Student: The target is a flavodoxin-like domain-containing protein from Spirochaetota.

Target sequence: MRAAVVFFEGKNRAKTLEVAKGLAQGIESKGHQVDIIDGDRDVNSKLTMYQYIAVGASALTTFGGKIPEHVPKFLSNSGIIAGKRSFAFAVKGGLRIGKTLSTIMKAMEHEGMFLKYSEVLSSAVEAEAIGKRLHIE

Starting minibinder: NKVEELENFLLSLLKGRIEWKDSVSKLKKKGLLSEEDLKEAEQAIKDFWKFVDEIDKAIDEEIEKEAQ

Co-folded model of the target and the binder:
């Protein structure tokens, strides 16, 4: 199966990318193909071909939990994503991690994505462990 | 601390949202939900996000109080 891991950079792109790579490695270890997409850079990416979509972000600031308004715009312009099984994650790096995660989930549900899992992720090692346990099929 | 407790409560609500939706999906596949039941589930989704917005606002207000 093909999966996408879409990440939004937030304040700390390096950490957010490391977590996304860890998640992708965990999913790939189960025999799936995974593409990692930087939603802040590959703004015209289409997700129609993926059967499972993970979306993750870290907050724009240390003390607020906001994510870019670009996130909902990216999803609304990403092709056919309604009804797809999906995973929402927030990368730990600020005070309002719950706001970060809820904002991601709200945006994904607004597009009709079917959230099967959500998690706060702190490291690539944790993300890899989670990726190995996902039920993509 | 009050901010931390509310944040943990918010995280638990988000986890519960996924379990609720999964349960509704399973019942729908089994043919156990009427059209009226599905309409009520949709309204519950809207009410859930409104409640999450209220909790989010309360946390931000508490943070602002502690900053003064």
């Amino acid at each position: 199966m093909r999966a996408a891991v879409v990440f939004f950079e937030g304040k700390n792109r390096a950490k957010t990318l490391e977590v996304a790579k860890g998640l992708a490695q965990g999913i790939e270890s189960k025999g799936h193909q995974v593409d990692i997409i930087d939603g802040d850079r590959d703004v015209n990416s289409k997700l129609t071909m993926y059967q499972y979509i993970a979306v993750g972000a870290s907050a724009l600031t240390t003390f607020g939990g906001k994510i870019p308004e670009h996130v909902p715009k990216f999803l609304s312009n990403s092709g056919i994503i309604a009804g797809k099984r999906s995973f929402a994650f927030a990368v730990k790096g600020g005070l309002r991690i719950g706001k970060t995660l809820s904002t991601i989930m709200k945006a994904m549900e607004h597009e009709g994505m079917f959230l099967k899992y959500s998690e706060v992720l702190s490291s690539a090692v944790e993300a890899e462990a989670i990726g190995k346990r996902l039920h993509i099929e | 601390n009050k901010v931390e407790e509310l944040e943990n409560f918010l995280l638990s609500l988000l986890k519960g949202r996924i379990e609720w939706k999964d349960s509704v999906s399973k019942l729908k596949k089994k043919g156990l939900l009427s059209e009226e039941d599905l309409k009520e589930a949709e309204q519950a989704i809207k009410d859930f996000w409104k409640f999450v917005d209220e909790i989010d606002k309360a946390i931000d207000e508490e943070i602002e109080k502690e900053a003064q």

Tutor: All structures and binding effects discussed here are computed predictions, not laboratory measurements.

Student: The first trial makes R17E and D60T. Binder Arg17 forms a salt bridge with target Glu109, and binder Asp60 with target Arg96 and Lys99. What happens?

Tutor: Predicted affinity decreases sharply, and no reliable bound structure emerges. Placing an acid opposite Glu109 while removing one from two basic partners probably spoils the charge match.

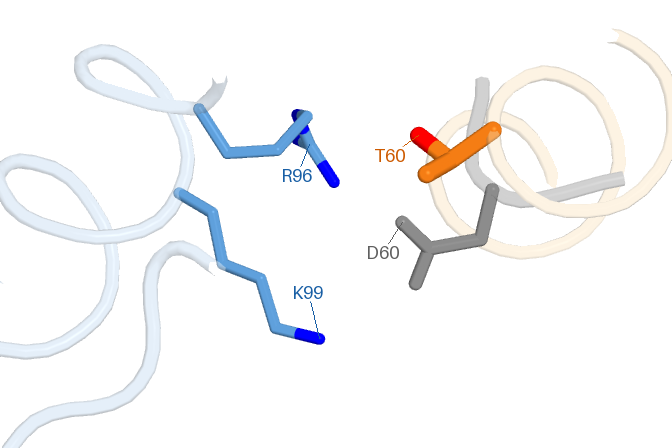
D60T overlaid on the earlier pose near target Arg96 and Lys99, with the old side chain gray, the new one orange and target residues blue. In every panel, a dashed line is a polar contact in that particular model; the text follows the consensus of the predictions, so the two can differ.

Student: What about E7D with D56E? Binder Glu7 pairs with target Arg96 and hydrogen-bonds to the backbone of Ile97 and Gly98; binder Asp56 pairs with target Arg96 and Lys99.

Tutor: These mutations are expected to hurt badly. Both positions lose their salt bridge to Arg96, and binder Asp60 loses Lys99, though Glu56 reaches target Ser102. The charges are unchanged, which suggests that side-chain length matters here.

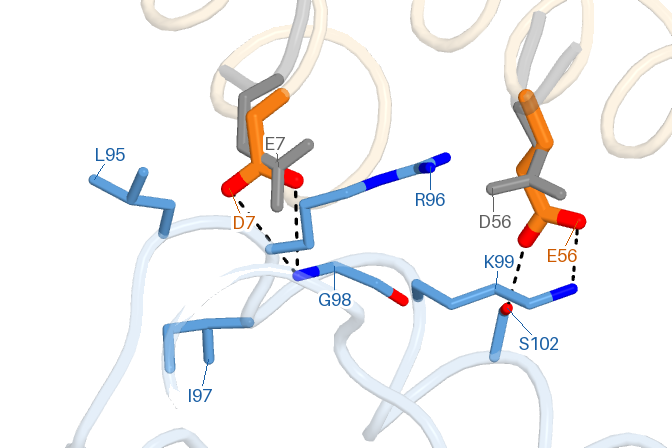
E7D and D56E beside target Arg96, Gly98, Lys99 and Ser102.

Student: Suppose E7D comes with D56Q and I59W. All three original residues touch target Arg96.

Tutor: That underperforms in silico. Binder Asp7 keeps both backbone bonds, Gln56 bonds to target Ser102, and binder Trp59 rests against Arg96. Two salt bridges to that arginine disappear, which may outweigh the added contacts.

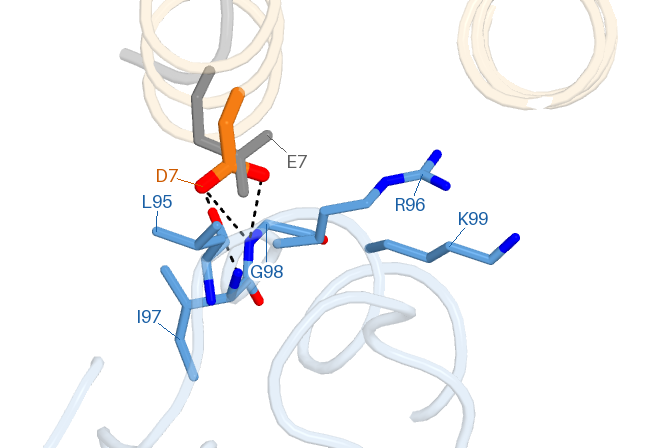
E7D beside target Arg96, Ile97 and Gly98.

Student: Next are E7Q, L10P and L14M. Besides Glu7's contacts, this involves binder Leu10 on target Gly98, and binder Leu14 on target Leu101, Ser102 and Met105.

Tutor: Predicted affinity decreases. Met14 keeps the leucine's partners, but neutral Gln7 cannot form a salt bridge and Pro10 only grazes Gly98. Proline, lacking a backbone NH, may also disturb the first helix.

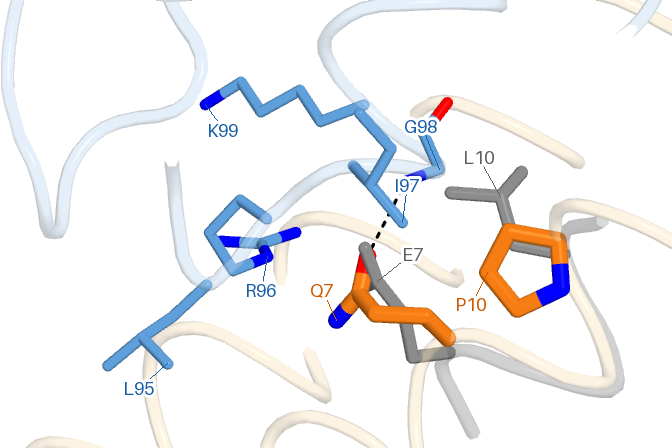
E7Q and L10P near target Arg96, Ile97 and Gly98.

Student: How do D22E and I45V fare? Binder Asp22 pairs with target Lys116, while binder Ile45 just brushes target Glu109.

Tutor: They are expected to help, and this becomes the working design. Glu22 keeps the salt bridge, and Val45 remains marginal. The longer acid might reach the lysine more comfortably, but the contacts don't explain the gain, and neither mutation is tested alone.

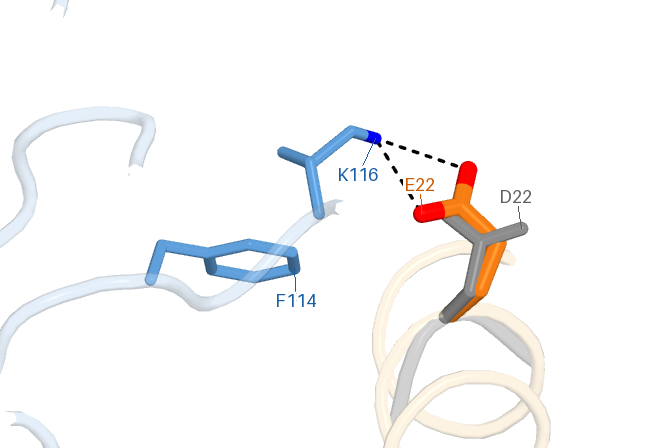
D22E beside target Phe114 and Lys116.

Student: On that background, what do L11P and W49R do? Binder Leu11 touches target Gly98. Binder Trp49 lies across target Met105, Lys106 and Glu109, hydrogen-bonding to the last.

Tutor: Predicted affinity decreases greatly. Arg49 trades that broad packing for a salt bridge to Glu109, and binder Lys21 loses its contacts. Pro11 touches Gly98 and target Val120, but may distort its helix, so either mutation could be responsible.

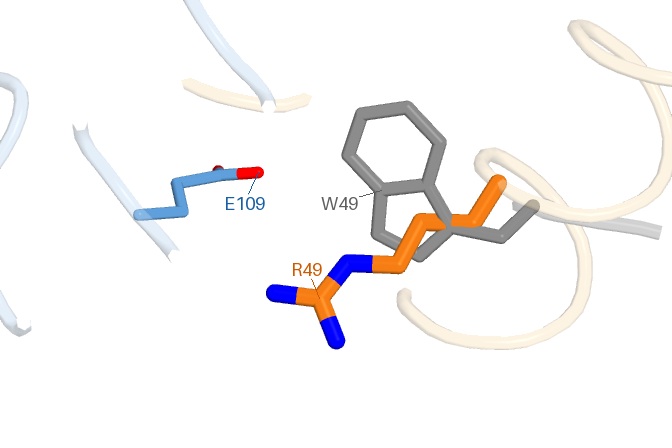
W49R near target Glu109, with the old binder overlaid on the new pose.

Student: And E7W with E22Y, replacing the acids paired with target Arg96 and Lys116?

Tutor: The variant underperforms severely in silico and cannot be placed confidently on the target. Bulky, uncharged rings are probably poor substitutes for acids at these two basic sites.

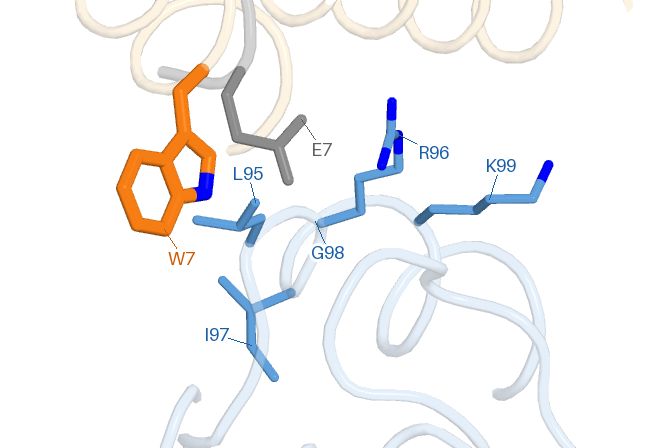
E7W with target residues Leu95 through Lys99.

Student: Another trial combines L11S and K21Q. Binder Leu11 sits on target Gly98; binder Lys21 pairs with target Glu109, bonds to the Met113 backbone and touches Phe114.

Tutor: Predicted affinity is about unchanged, and the working design stays. Ser11 makes no lasting contact, Gln21 keeps only Phe114, and binder Glu7 loses its backbone bonds. Those lost interactions appear dispensable in this setting.

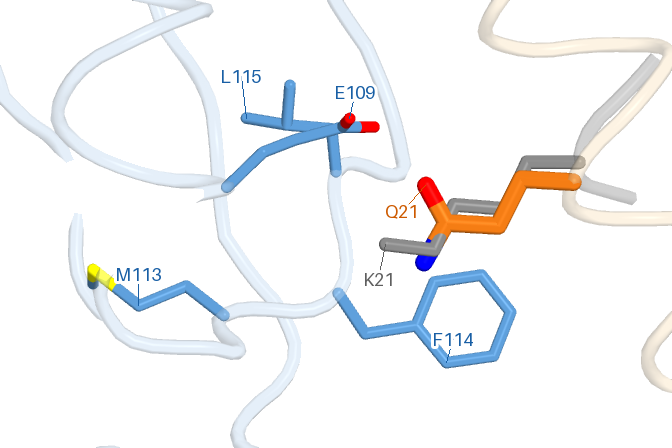
K21Q near target Glu109, Met113 and Phe114.

Student: What of W49S and V52T? Binder Trp49 covers the target helix around Met105, while binder Val52 hardly reaches target Ser102.

Tutor: Together they are expected to hurt considerably. Neither new residue holds a steady contact, and binder Lys21 and Ser25 leave target Phe114. A small serine probably cannot replace the broad surface of the tryptophan ring.

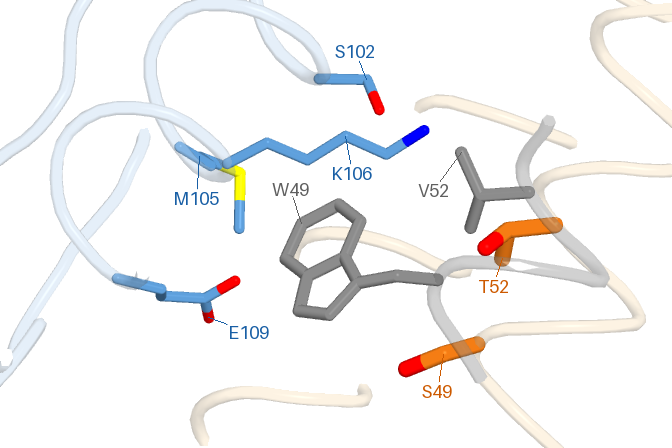
W49S and V52T opposite target Ser102, Met105, Lys106 and Glu109.

Student: Then come E7R and W49E, where the old residues contact target Arg96 and Glu109, respectively.

Tutor: There is a large decrease in predicted affinity, with no dependable model of the complex. Each mutation would bring like charges together, so repulsion is a plausible cause, along with the missing ring.

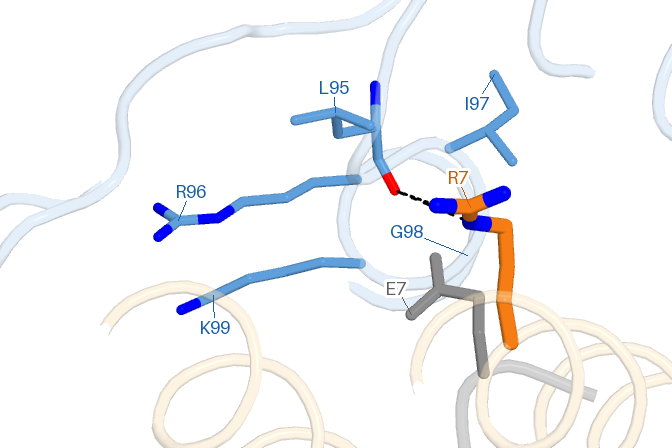
E7R with target Arg96, Ile97, Gly98 and Lys99.

Student: How about E7W with D60Y? Both binder acids pair with target Arg96, and Asp60 also with target Lys99.

Tutor: This underperforms by a wide margin in silico. Trp7 leans on target Ile97 and Tyr60 on Arg96, but their salt bridges are gone. Although binder Asp53 picks up Lys99, aromatic packing seems not to compensate in this positive patch.

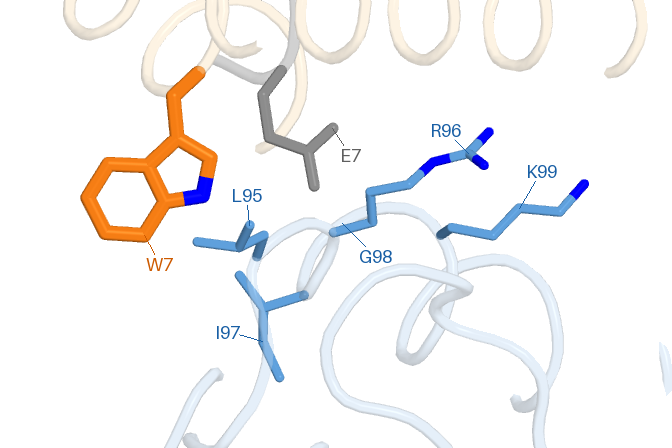
E7W near target Arg96, Ile97 and Gly98.

Student: Consider L11Q, I18S and D56E. Binder Leu11 touches target Gly98, and binder Asp56 pairs with target Arg96 and Lys99. Binder Ile18 nestles among target Met105, Leu115, Tyr117 and Ser118.

Tutor: Predicted affinity decreases steeply. Ser18 touches Tyr117 and bonds to Ser118 but loses Met105 and Leu115, while Gln11 shifts to target Val120. Glu56 exchanges Arg96 for target Lys106 and Ser102, and binder Asp60 again loses Lys99. Reduced hydrophobic packing at position 18 likely contributes.

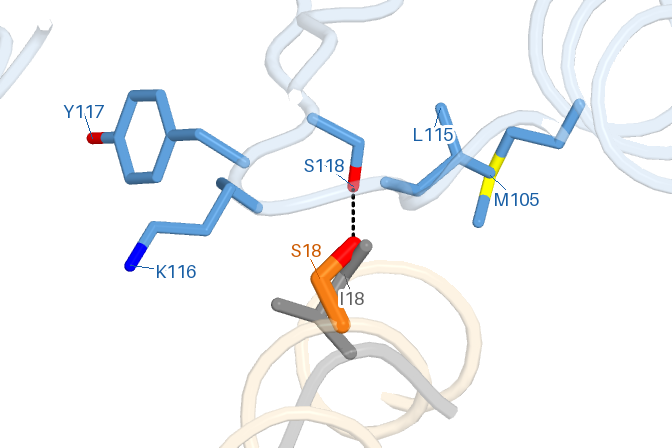
I18S among target Met105, Leu115, Tyr117 and Ser118.

Student: What follows from R17N and I63W? Binder Arg17 pairs with target Glu109, and binder Ile63 rests on target Arg96.

Tutor: The pair is expected to hurt a great deal. Asn17 scarcely reaches Glu109, Trp63 lies against target Leu95 instead of Arg96, and binder Lys21 loses target Met113 and Phe114. Asparagine may be too short, or tryptophan too bulky.

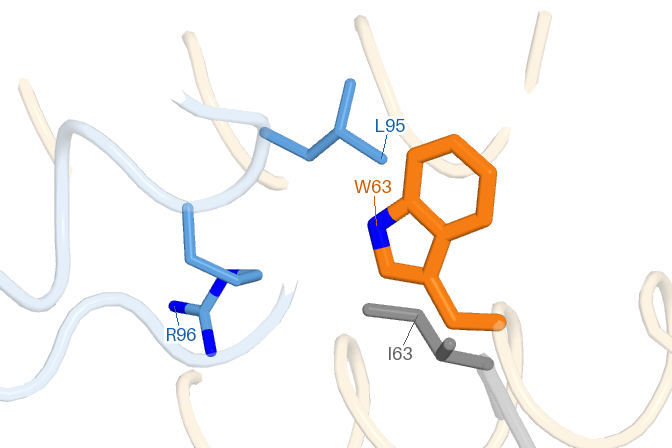
I63W beside target Leu95 and Arg96.

Student: Now take E7D, L14V and D53W. The old residues meet the target around Arg96, at Leu101, Ser102 and Met105, and through a salt bridge to Lys106, respectively.

Tutor: In silico, this underperforms. Asp7 keeps its salt bridge this time and adds a backbone bond to target Lys99. However, Val14 loses Leu101, Trp53 finds no stable partner, and binder Ile63 leaves Arg96, which together may explain the decline.

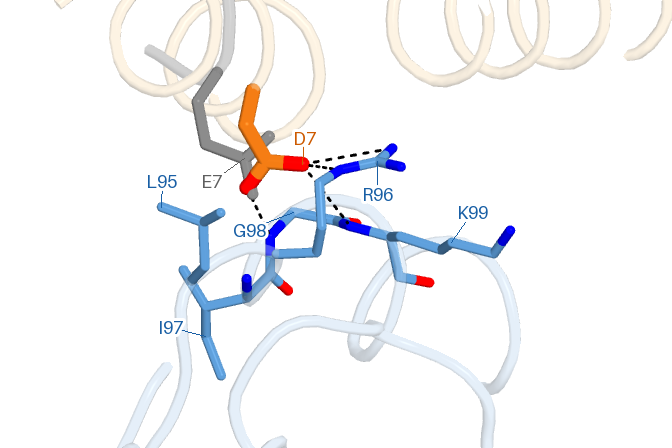
E7D alongside target Arg96 through Lys99.

Student: And K21Y with I59D? Binder Lys21 contacts target Glu109, Met113 and Phe114; binder Ile59 lies against target Arg96.

Tutor: Predicted affinity decreases markedly. Tyr21 keeps only Phe114. Asp59 gains a salt bridge to Arg96, but binder Asp60 loses its bridge to target Lys99. Since Gln21 shed the same contacts without apparent cost, tyrosine's bulk or crowded acids on the second helix are likelier causes.

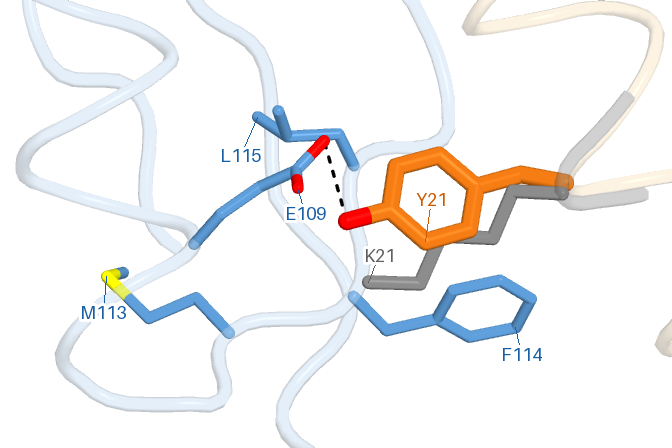
K21Y near target Glu109, Met113 and Phe114.

Student: What about R17H and D56N? Binder Arg17 has a salt bridge to target Glu109, and binder Asp56 to target Arg96 and Lys99.

Tutor: Predicted affinity increases, and both join the working design. His17 packs against Glu109 and hydrogen-bonds to it. Asn56 bonds to Arg96 and target Ser102 while still touching Lys99. Well-placed hydrogen bonds can apparently replace these salt bridges, though the credit cannot be divided between the mutations.

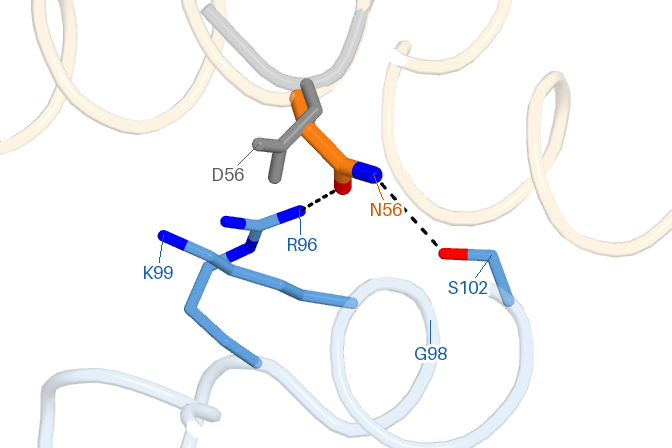
D56N among target Arg96, Gly98, Lys99 and Ser102.

Student: From there, a trial makes L14F, N56E and I63E. Binder Leu14 touches target Leu101, Ser102 and Met105, Asn56 has the contacts just described, and binder Ile63 meets target Arg96.

Tutor: That combination is expected to hurt. Phe14 adds target Gly98, while Glu56 and Glu63 pair with target Lys99 and Arg96, respectively. Yet binder Leu10 loses Gly98 and binder Asp60 loses Lys99, so the new contacts may simply displace existing ones.

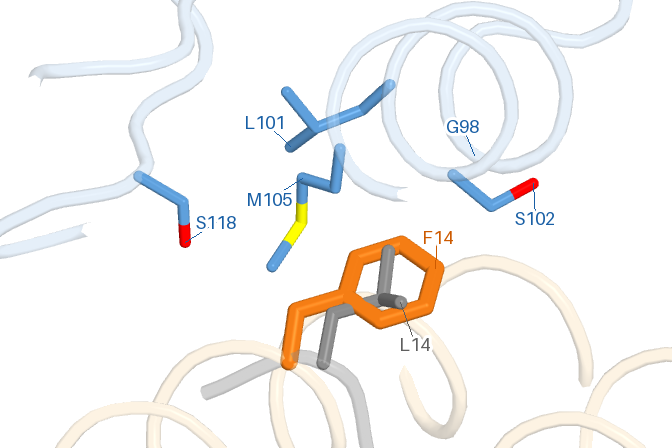
L14F among target Gly98, Leu101, Ser102 and Met105.

Student: What do L27A, E35K and A41V do? None of these binder positions has a steady target contact.

Tutor: The variant outperforms the working design in silico and replaces it. The new residues also stay off the target. Elsewhere, binder Val3 gains target Leu95 and binder Glu7 regains a backbone bond to target Ile97, while binder Ile18 and Lys21 lose some packing. The helices may settle differently, but the contacts offer no clear explanation.

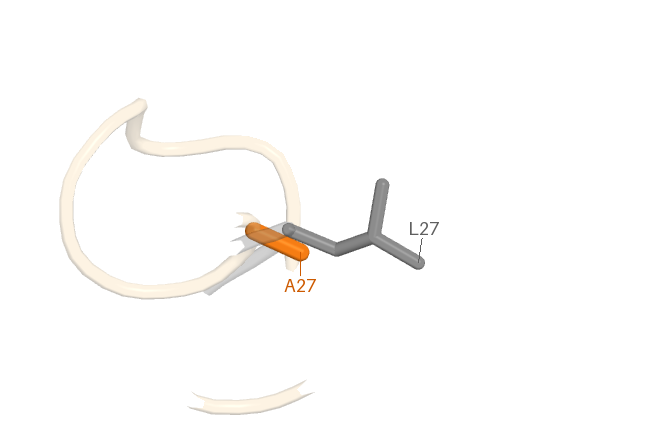
L27A, with no target residue close enough to be drawn.

Student: Which design is best overall?

Tutor: The one carrying R17H, D22E, L27A, E35K, A41V, I45V and D56N. It far outperforms the start in silico, and its interface is confidently predicted.

Final sequence: NKVEELENFLLSLLKGHIEWKESVSKAKKKGLLSKEDLKEVEQAVKDFWKFVDEINKAIDEEIEKEAQ

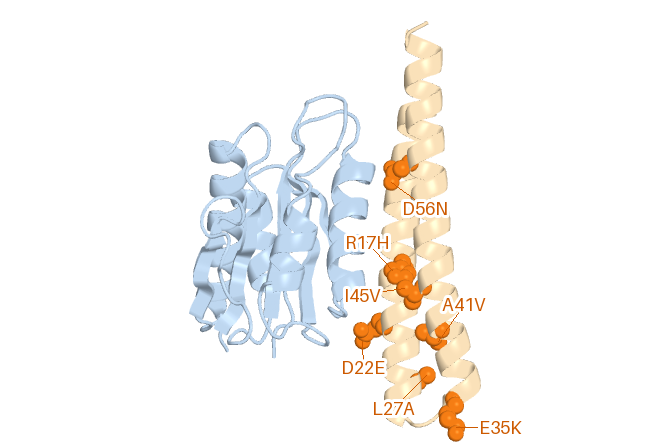
The whole final complex, with the target pale blue, the binder pale orange and side chains that differ from the start as orange spheres.

Student: What does this target want from a binder?

Tutor: The predictions favor a hydrophobic center flanked by matched charges, although mutations always come in groups, so each position's role is inferred. Binder Leu14, Ile18 and Trp49 cover the surface around target Met105. Binder Glu7 and Asp60 supply acids to the target's Arg96 and Lys99 patch, with binder Ile59 and Ile63 packing alongside. Binder Asp53 and Glu22 meet target Lys106 and Lys116.

Reach appears to matter as well. Binder position 17 suits a hydrogen-bond donor that reaches target Glu109, such as histidine, and position 56 a short polar residue such as asparagine. Glutamate at 56 consistently accompanies the loss of Asp60's bridge to Lys99.

The predictions disfavor like charges facing each other, aromatic rings replacing the interface acids, small polar or charged residues in the hydrophobic center, and prolines in the first helix.